# Fitting a nanobody to a strand edge and its neighbouring helices

An exposed strand edge offers backbone hydrogen bonds, but only to a partner that arrives in register. When hydrophobic and basic side chains surround it, that partner must also cover greasy surface without leaving charges buried and unpaired. This was the problem posed by a pyruvate kinase C-terminal domain-containing protein from aphids (Aphidinae).

The target sequence, possibly a single domain, was: MLCFQSKPKIDPAHAVSIGCVEVSFKCHAAAIIVITTSGLLAQLIARYRPRRPVLAIVRHGKSARKLSVWRNVIALQYIDPIENIWSKEIENRTRFAMDFGKRKGILHQGNLVLHMSCSKQNAGLTP

The starting nanobody was: QVQLVESGGGLVQPGGSLRLSCAASGSISDIYKQGWYRQAPGEQRESVASMYYYGYIIYADSVKGRFTISRDNAKNTVALQMNSLKPEDTAVYYCHAAVLEGRILENYWGQGTQVTVSS

Backbone model:
């Protein structure tokens, strides 16, 4: 392994995305739930070609539309009230995605799901 | 494209009833969920009642037992029967549909209809 010799350095978002996809293979995840502001994290994960659907949860329809070009991504626009506490917002979006996955037959009881989220705030520089 | 048209709003006294109706037209091939949201002045829009394509229904706690959502599949019409209305129910009510269009779940909204509960 030559991780320390990369030129240029691997962007942390790319590294997390590669790792997410590899973990999804090894744990046989039924889906990857991605909570994202800009959609970038979901695009990076999709780029590394997971075998199971990526359920990308965004608030803006424009972001959902951009993500829908990826064959392995299902883009869900989340429209319920914004929570002031970020951890509660993540919980609500995760529950929404889990419910969607169950209702569409992507998820079943006992399935493993990977959850990816990146920002405590809507910071523009976070993945 | 999906168009949603609400009707049935108005002014009613506390304890009264109203029935809202929403007609959906356009490209409605895979409706995942339909329902009603409301927004009072100075507040965020909130879900009131939702019906999933397979018939599962969710109500906001504040309206359970008083409001009933129903659907006419032949006409793609969703109705909200609102009984025992309270001043707290005063809001603009919006029809909503979530439609799966390929790999994107799109959300569509009506123009809104005012419901006012006042003496």
């Amino acid at each position: 392994m030559l991780c320390f010799q990369s030129k240029p350095k691997i962007d942390p978002a790319h590294a997390v995305s590669i790792g997410c996809v590899e973990v999804s293979f090894k744990c046989h995840a039924a889906a990857i739930i991605v909570i994202t502001t800009s959609g970038l994290l979901a695009q990076l994960i999709a780029r590394y070609r997971p075998r199971r659907p990526v359920l990308a949860i965004v608030r803006h329809g424009k972001s959902a539309r951009k993500l829908s070009v990826w064959r392995n991504v299902i883009a869900l626009q989340y429209i319920d009230p914004i929570e002031n506490i970020w951890s509660k917002e993540i919980e609500n979006r995760t529950r929404f995605a889990m419910d969607f996955g169950k209702r569409k037959g992507i998820l079943h009881q006992g399935n493993l799901v990977l959850h990816m989220s990146c920002s405590k705030q809507n910071a523009g520089l976070t993945p | 494209q999906v168009q949603l048209v609400e009707s049935g709003g108005g002014l009613v006294q506390p304890g009264g009833s109203l029935r809202l109706s929403c007609a959906a037209s356009g490209s409605i091939s895979d409706i995942y969920k339909q329902g009603w949201y409301r927004q009072a002045p100075g507040e965020q829009r909130e879900s009131v009642a939702s019906m999933y394509y397979y018939g599962y229904i969710i109500y906001a706690d504040s309206v359970k037992g008083r409001f009933t959502i129903s659907r006419d599949n032949a006409k793609n019409t969703v109705a909200l029967q609102m009984n025992s209305l309270k001043p707290e129910d005063t809001a603009v009510y919006y029809c909503h549909a979530a439609v799966l269009e390929g790999r994107i779940l799109e959300n569509y909204w009506g123009q809104g209809t005012q419901v006012t509960v006042s003496s």

All structures and binding effects here were computed rather than observed. Numbering runs sequentially along each chain, not by an antibody scheme. Each mutant was built from, and compared with, the best design so far, called the working design.

## The CDR3 strand and the adjoining loops

The first mutant combined Ile58Asn and Ile104Val, which made the nanobody a better predicted binder. Position 58 in CDR2 had no lasting target contact before or after. In CDR3, Ile104 had rested against target Ala64 and Arg65, whereas the shorter valine met Ala64 and Ser68. Binder Glu106 now lay against target Arg65, although binder Tyr54 lost a hydrogen bond to target Arg103. Valine may have fitted the helix more neatly, but neither swap was tested alone. Both entered the working design.

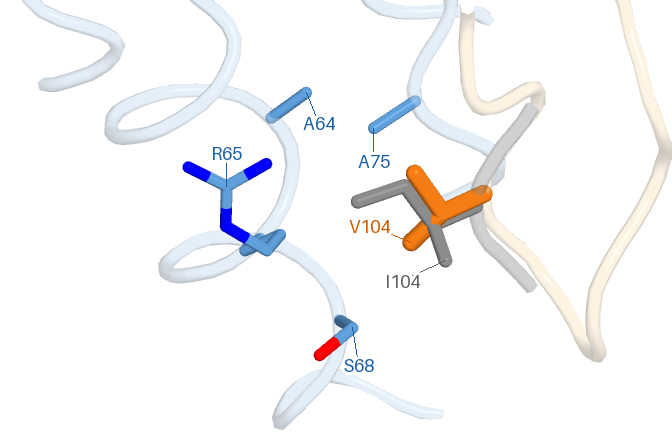
Ile104Val is shown with the old side chain gray, the new one orange, and target Ala64, Arg65, Ser68 and Ala75 blue. Each close-up shows one of several predicted models, with close polar atoms joined by dashes; a bond that most other predictions lack is treated as absent in the text.

Introduced into CDR1, Tyr32Asn severely compromised predicted affinity. The tyrosine had lain against target Phe100 and Lys104, and the mutant could not be placed reliably. A small amide probably could not replace the ring's broad surface.

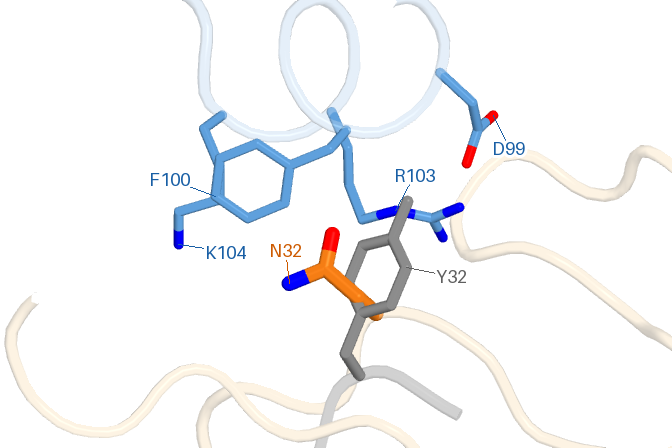
Tyr32Asn is shown near target Phe100, Arg103 and Lys104.

For modelled binding, the CDR3 pair Arg103Glu and Asn107Asp was very harmful. Binder Arg103 had hydrogen-bonded to the backbone of target Ser68 and Trp70, while Asn107 had bonded to target Gln77 and touched Ile79. No dependable complex emerged. Glutamate removed a like-charge pairing with target Arg71, but both swaps also removed hydrogen-bond donors, and either could have been responsible.

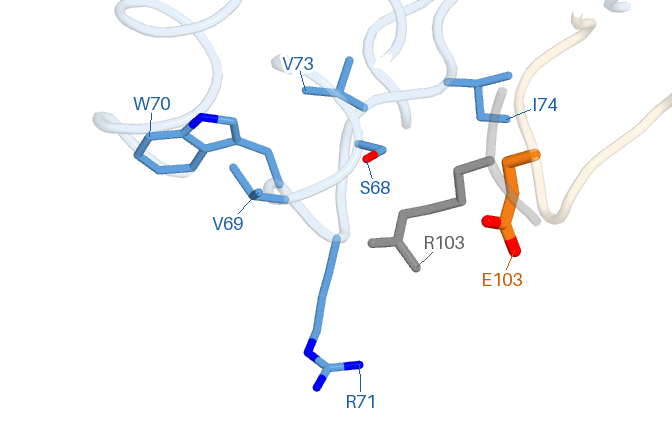
Arg103Glu is overlaid on the earlier pose beside target Ser68, Trp70 and Arg71.

Leu105Pro yielded a binder expected to grip far less firmly than the working design, with no trustworthy placement. This CDR3 leucine had paired its backbone with target Ala75 and nestled among Leu76, Phe96 and Phe100. Proline lacks an amide hydrogen and constrains the chain, so it likely disrupted the pairing.

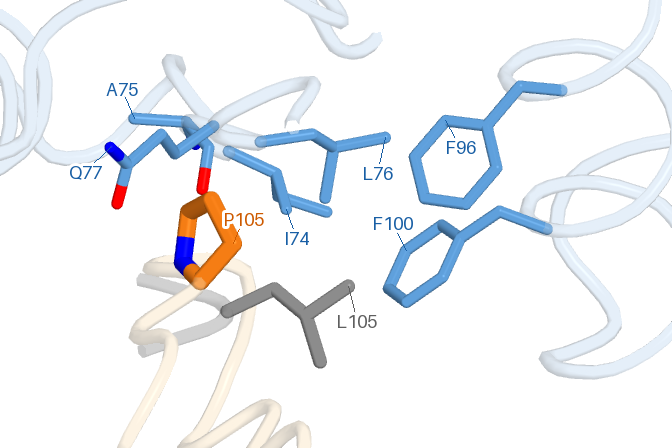
Leu105Pro is overlaid on the earlier pose beside target Ala75, Leu76, Phe96 and Phe100.

Once Tyr53Trp was made in CDR2, the predicted grip became much looser. Tyrosine had hydrogen-bonded to the backbone of target Arg103, but tryptophan only grazed Arg103 and Lys104. Binder Leu105 also lost contact with target Phe96. The larger ring apparently could not make up for the missing hydroxyl.

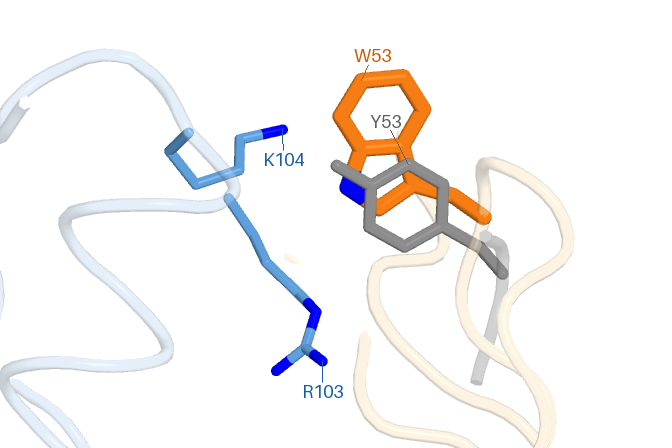
Tyr53Trp is shown near target Arg103 and Lys104.

Together, Tyr32Trp and Leu100Ile made the nanobody bind far worse in the calculations. Both original residues, in CDR1 and CDR3 respectively, had leaned on target Phe100 and Lys104, and the mutant's position was uncertain. Both replacements were hydrophobic, suggesting that shape mattered, though their effects could not be separated.

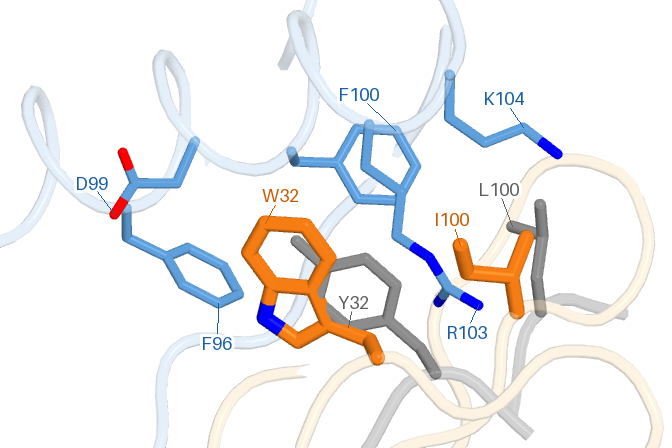
Tyr32Trp and Leu100Ile are shown near target Phe96, Phe100 and Lys104.

Introduced alone, Tyr32Ile gave a greatly reduced computed affinity. No reliable arrangement replaced the ring's contacts with target Phe100 and Lys104. Taken with the asparagine result, this suggested a need for tyrosine's flat shape and reach, beyond simple hydrophobicity.

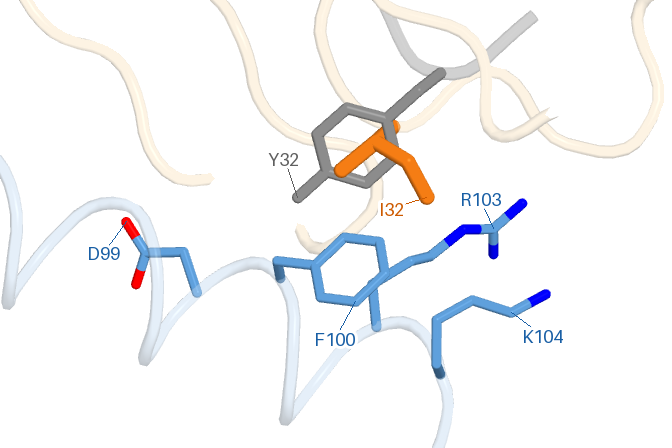
Tyr32Ile is shown near target Phe100 and Lys104.

## The CDR3 stem and the interface rim

For predicted binding, His96Met in CDR3 was essentially inconsequential. Both side chains touched target Ile79, which may explain the tolerance. Binder Tyr53 and Arg103 gained contacts, while framework Gln44 let go of target Pro81 and Ile82. The working design kept histidine.

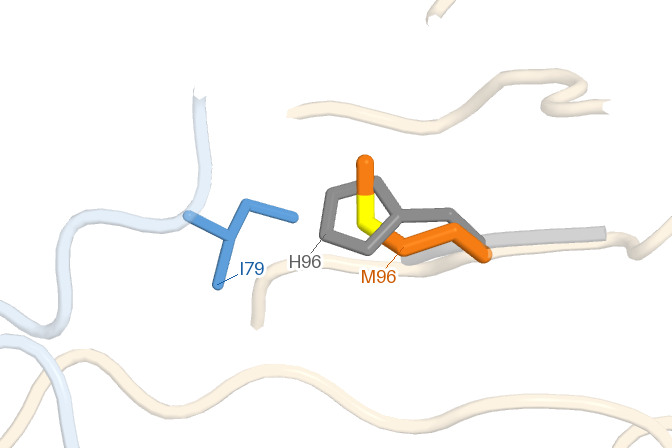
His96Met is shown beside target Ile79.

Leu105Trp with Asn107Lys yielded a binder predicted to hold much less firmly. Leucine's fit among target Leu76, Phe96 and Phe100 and asparagine's bond to Gln77 gave way to an ill-defined complex. Tryptophan may have crowded the patch, but this pair could not establish that.

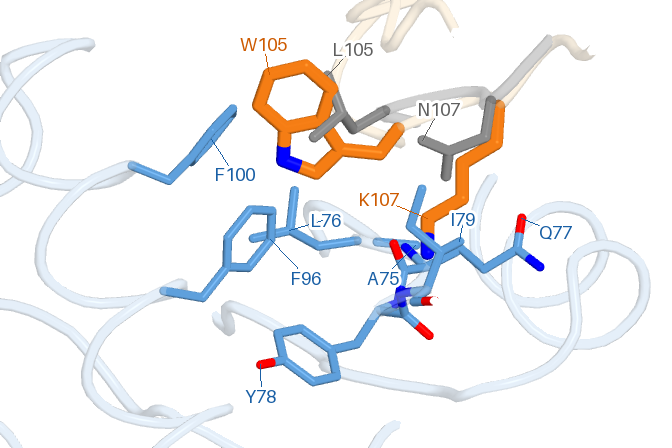
Leu105Trp and Asn107Lys are overlaid on the earlier pose near target Leu76, Gln77, Ile79 and Phe100.

Once Val104Gln was made, the modelled hold was far looser, and no convincing docking remained. Valine had sat against target Ala64 and Ser68. A longer, polar side chain probably suited that spot less well than valine or isoleucine, which also favor strand geometry.

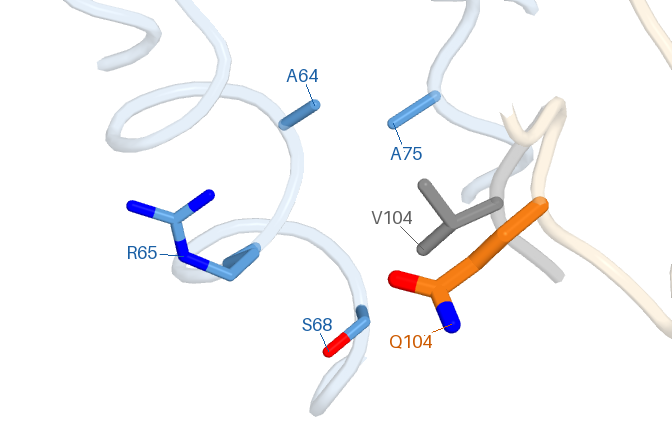
Val104Gln is shown near target Ala64, Arg65 and Ser68.

Asp30Tyr in CDR1 made the nanobody a much poorer predicted binder. Aspartate had formed a salt bridge with target Lys104, which the neutral tyrosine merely brushed. Binder Leu100 and Leu105 also lost contact with target Phe100 and Phe96, respectively, so the cost may have involved both charge and packing.

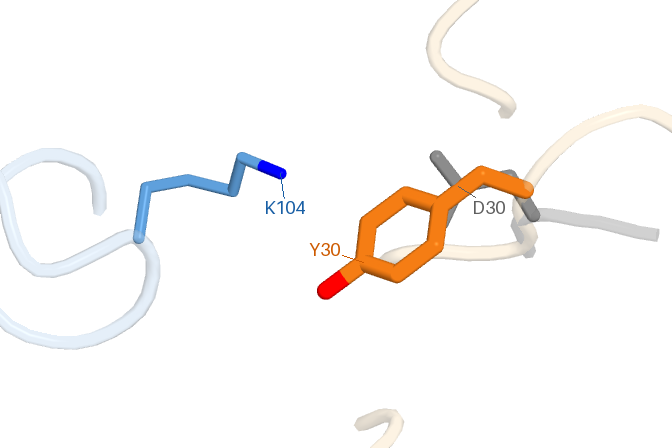
Asp30Tyr is shown beside target Lys104.

Introduced into CDR3, Leu105Arg badly compromised expected affinity and left the binder without a credible placement. Arginine could in principle keep the backbone bond to target Ala75, but its charge was presumably unwelcome where leucine had met Leu76, Phe96 and Phe100.

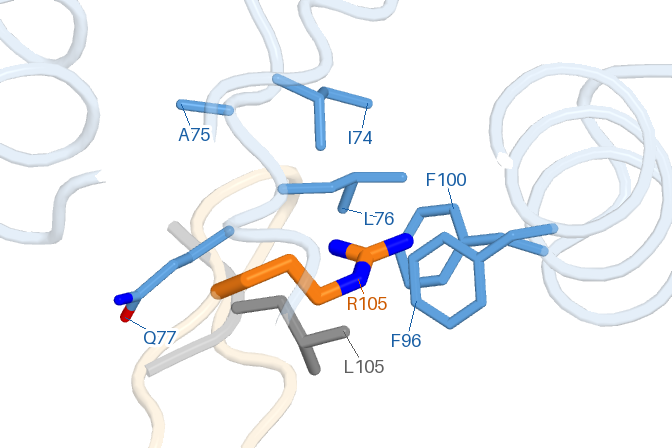
Leu105Arg is overlaid on the earlier pose near target Leu76, Phe96 and Phe100.

For computed binding, Asn107Lys alone was very damaging. Asparagine had bonded to target Gln77 beside Ile79, whereas lysine gave no settled complex, perhaps because its long, charged chain could not mimic a compact amide. This swap could thus have accounted for the loss seen when it accompanied Leu105Trp.

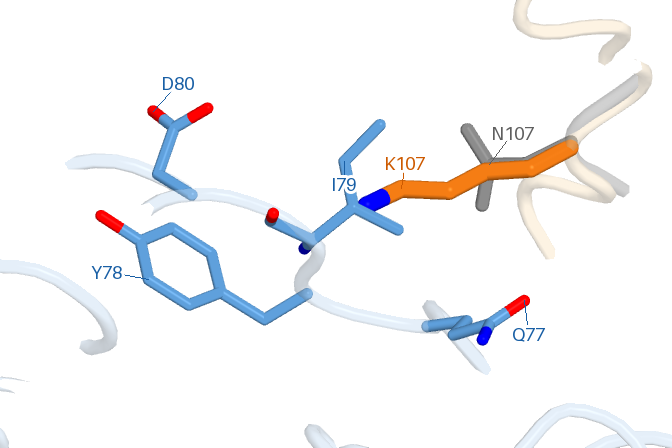
Asn107Lys is overlaid on the earlier pose near target Gln77 and Ile79.

## The CDR3 turn and the loops around it

Glu101Asp yielded a binder predicted to grip more firmly, and it joined the working design. Neither acid made steady contact with the target. Elsewhere, binder Leu105 gained a backbone pairing with target Gln77, binder Arg103 traded packing against target Val73 for a hydrogen bond to its backbone, and binder Tyr53 reached target Lys104. Framework Gln44 lost its packing against target Pro81. The shorter side chain may have helped indirectly by adjusting the loop.

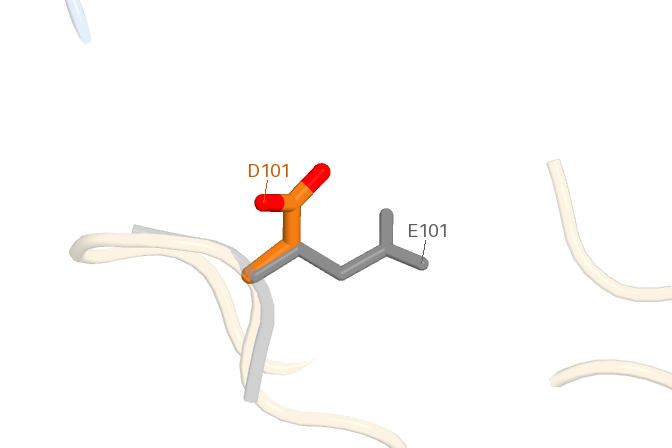
Glu101Asp is shown with no target residue close enough to draw.

Once Leu100Ile and Asn107Arg were made, the expected grip was far weaker and the binding geometry uncertain. Leucine had covered target Phe100 and Lys104, while asparagine had bonded to both the backbone and side chain of target Gln77. The result echoed lysine at position 107, although Leu100Ile could have contributed.

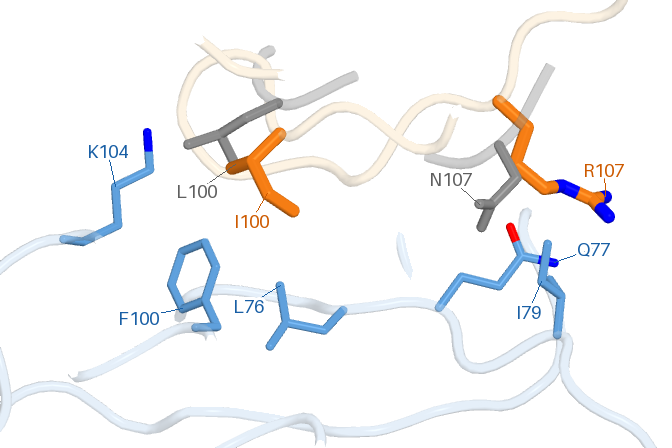
Asn107Arg and Leu100Ile are shown near target Gln77, Ile79, Phe100 and Lys104.

Tyr32Ile, retried on the updated working design, again made predicted binding far worse. Without the ring against target Phe100 and Lys104, the complex could not be modelled with confidence, even with Asp101 in the binder.

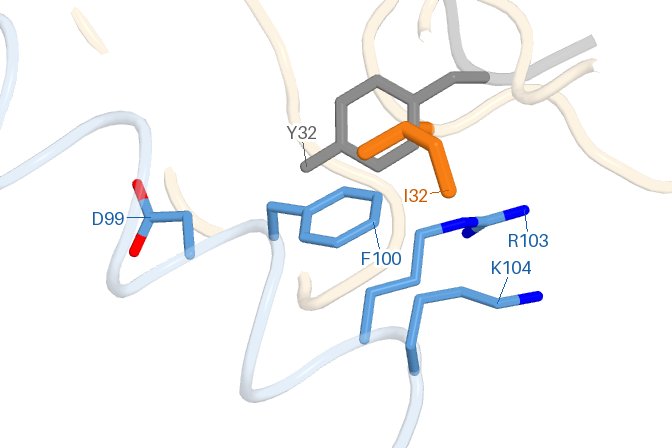
Tyr32Ile is shown near target Asp99, Phe100, Arg103 and Lys104.

Introduced into the binder, Arg103Ser sharply lowered modelled affinity. Serine kept the backbone pairing with target Ala75, the bond to Val73 and the contact with Ile74. It lost the bonds to the backbone of Ser68 and Trp70 and the packing against Arg71, suggesting that arginine's long reach was important.

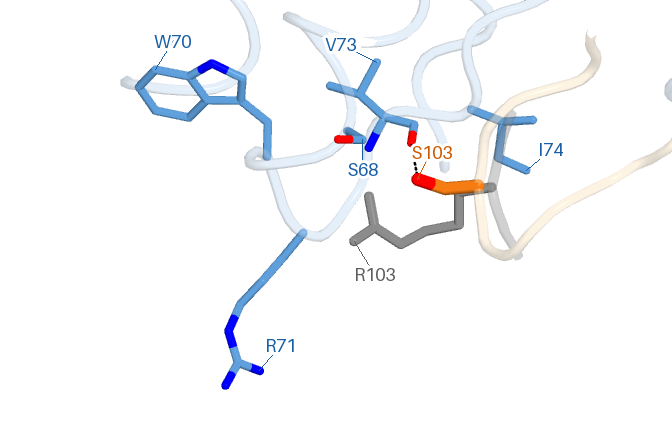
Binder Arg103Ser is shown near target Ser68, Trp70, Arg71, Val73 and Ile74.

For predicted binding, Tyr54Asp in CDR2 was beneficial, and it was kept. Tyrosine had simply rested against target Arg103, whereas aspartate held that contact and added a salt bridge. Binder Tyr32 and Tyr52 also closed against this arginine, and Gln44 regained target Pro81, though Asn107 lost some contact with target Gln77. Charge complementarity was the likeliest reason for the gain.

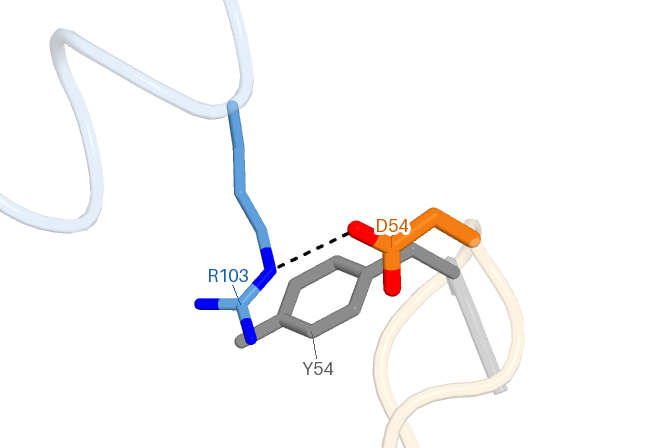
Tyr54Asp is shown beside target Arg103.

## The whole interface

The best design carried Tyr54Asp, Ile58Asn, Glu101Asp and Ile104Val, and was predicted to bind far better than the starting nanobody.

Its sequence was: QVQLVESGGGLVQPGGSLRLSCAASGSISDIYKQGWYRQAPGEQRESVASMYYDGYINYADSVKGRFTISRDNAKNTVALQMNSLKPEDTAVYYCHAAVLDGRVLENYWGQGTQVTVSS

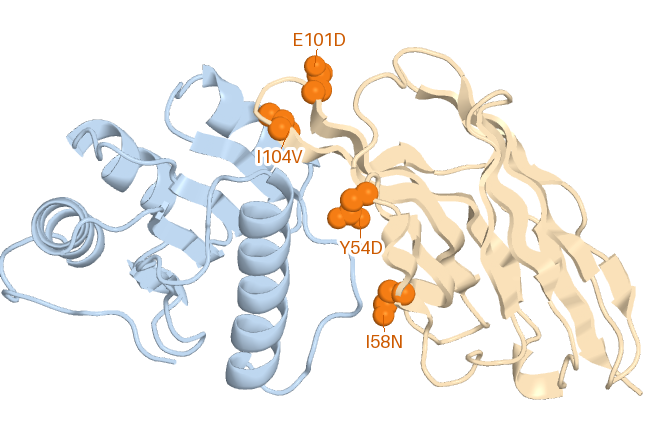
The final complex is shown with the target pale blue, the binder pale orange and the changed side chains as orange spheres.

Along the target's strand, the predictions favored a CDR3 backbone paired with Ala75 and Gln77. On the binder, this went with a long hydrogen-bond donor at Arg103, a compact branched residue at Val104, a medium-sized hydrophobe at Leu105 and a short neutral amide at Asn107. Position 96 accepted histidine or methionine beside target Ile79, which the untested framework residues Tyr37 and Trp109 also covered.

Against the target helix bearing Phe100, Arg103 and Lys104, the predictions favored binder tyrosines at 32 and 53 and an acid at 54. They also preferred aspartate to tyrosine at 30, although its salt bridge was absent from the final model, and aspartate to glutamate at the non-contacting position 101. The binder changes to avoid were proline or positive charge at 105, long basic side chains at 107, a long polar one at 104, a short one at 103, and replacement of either Tyr32 or Tyr53.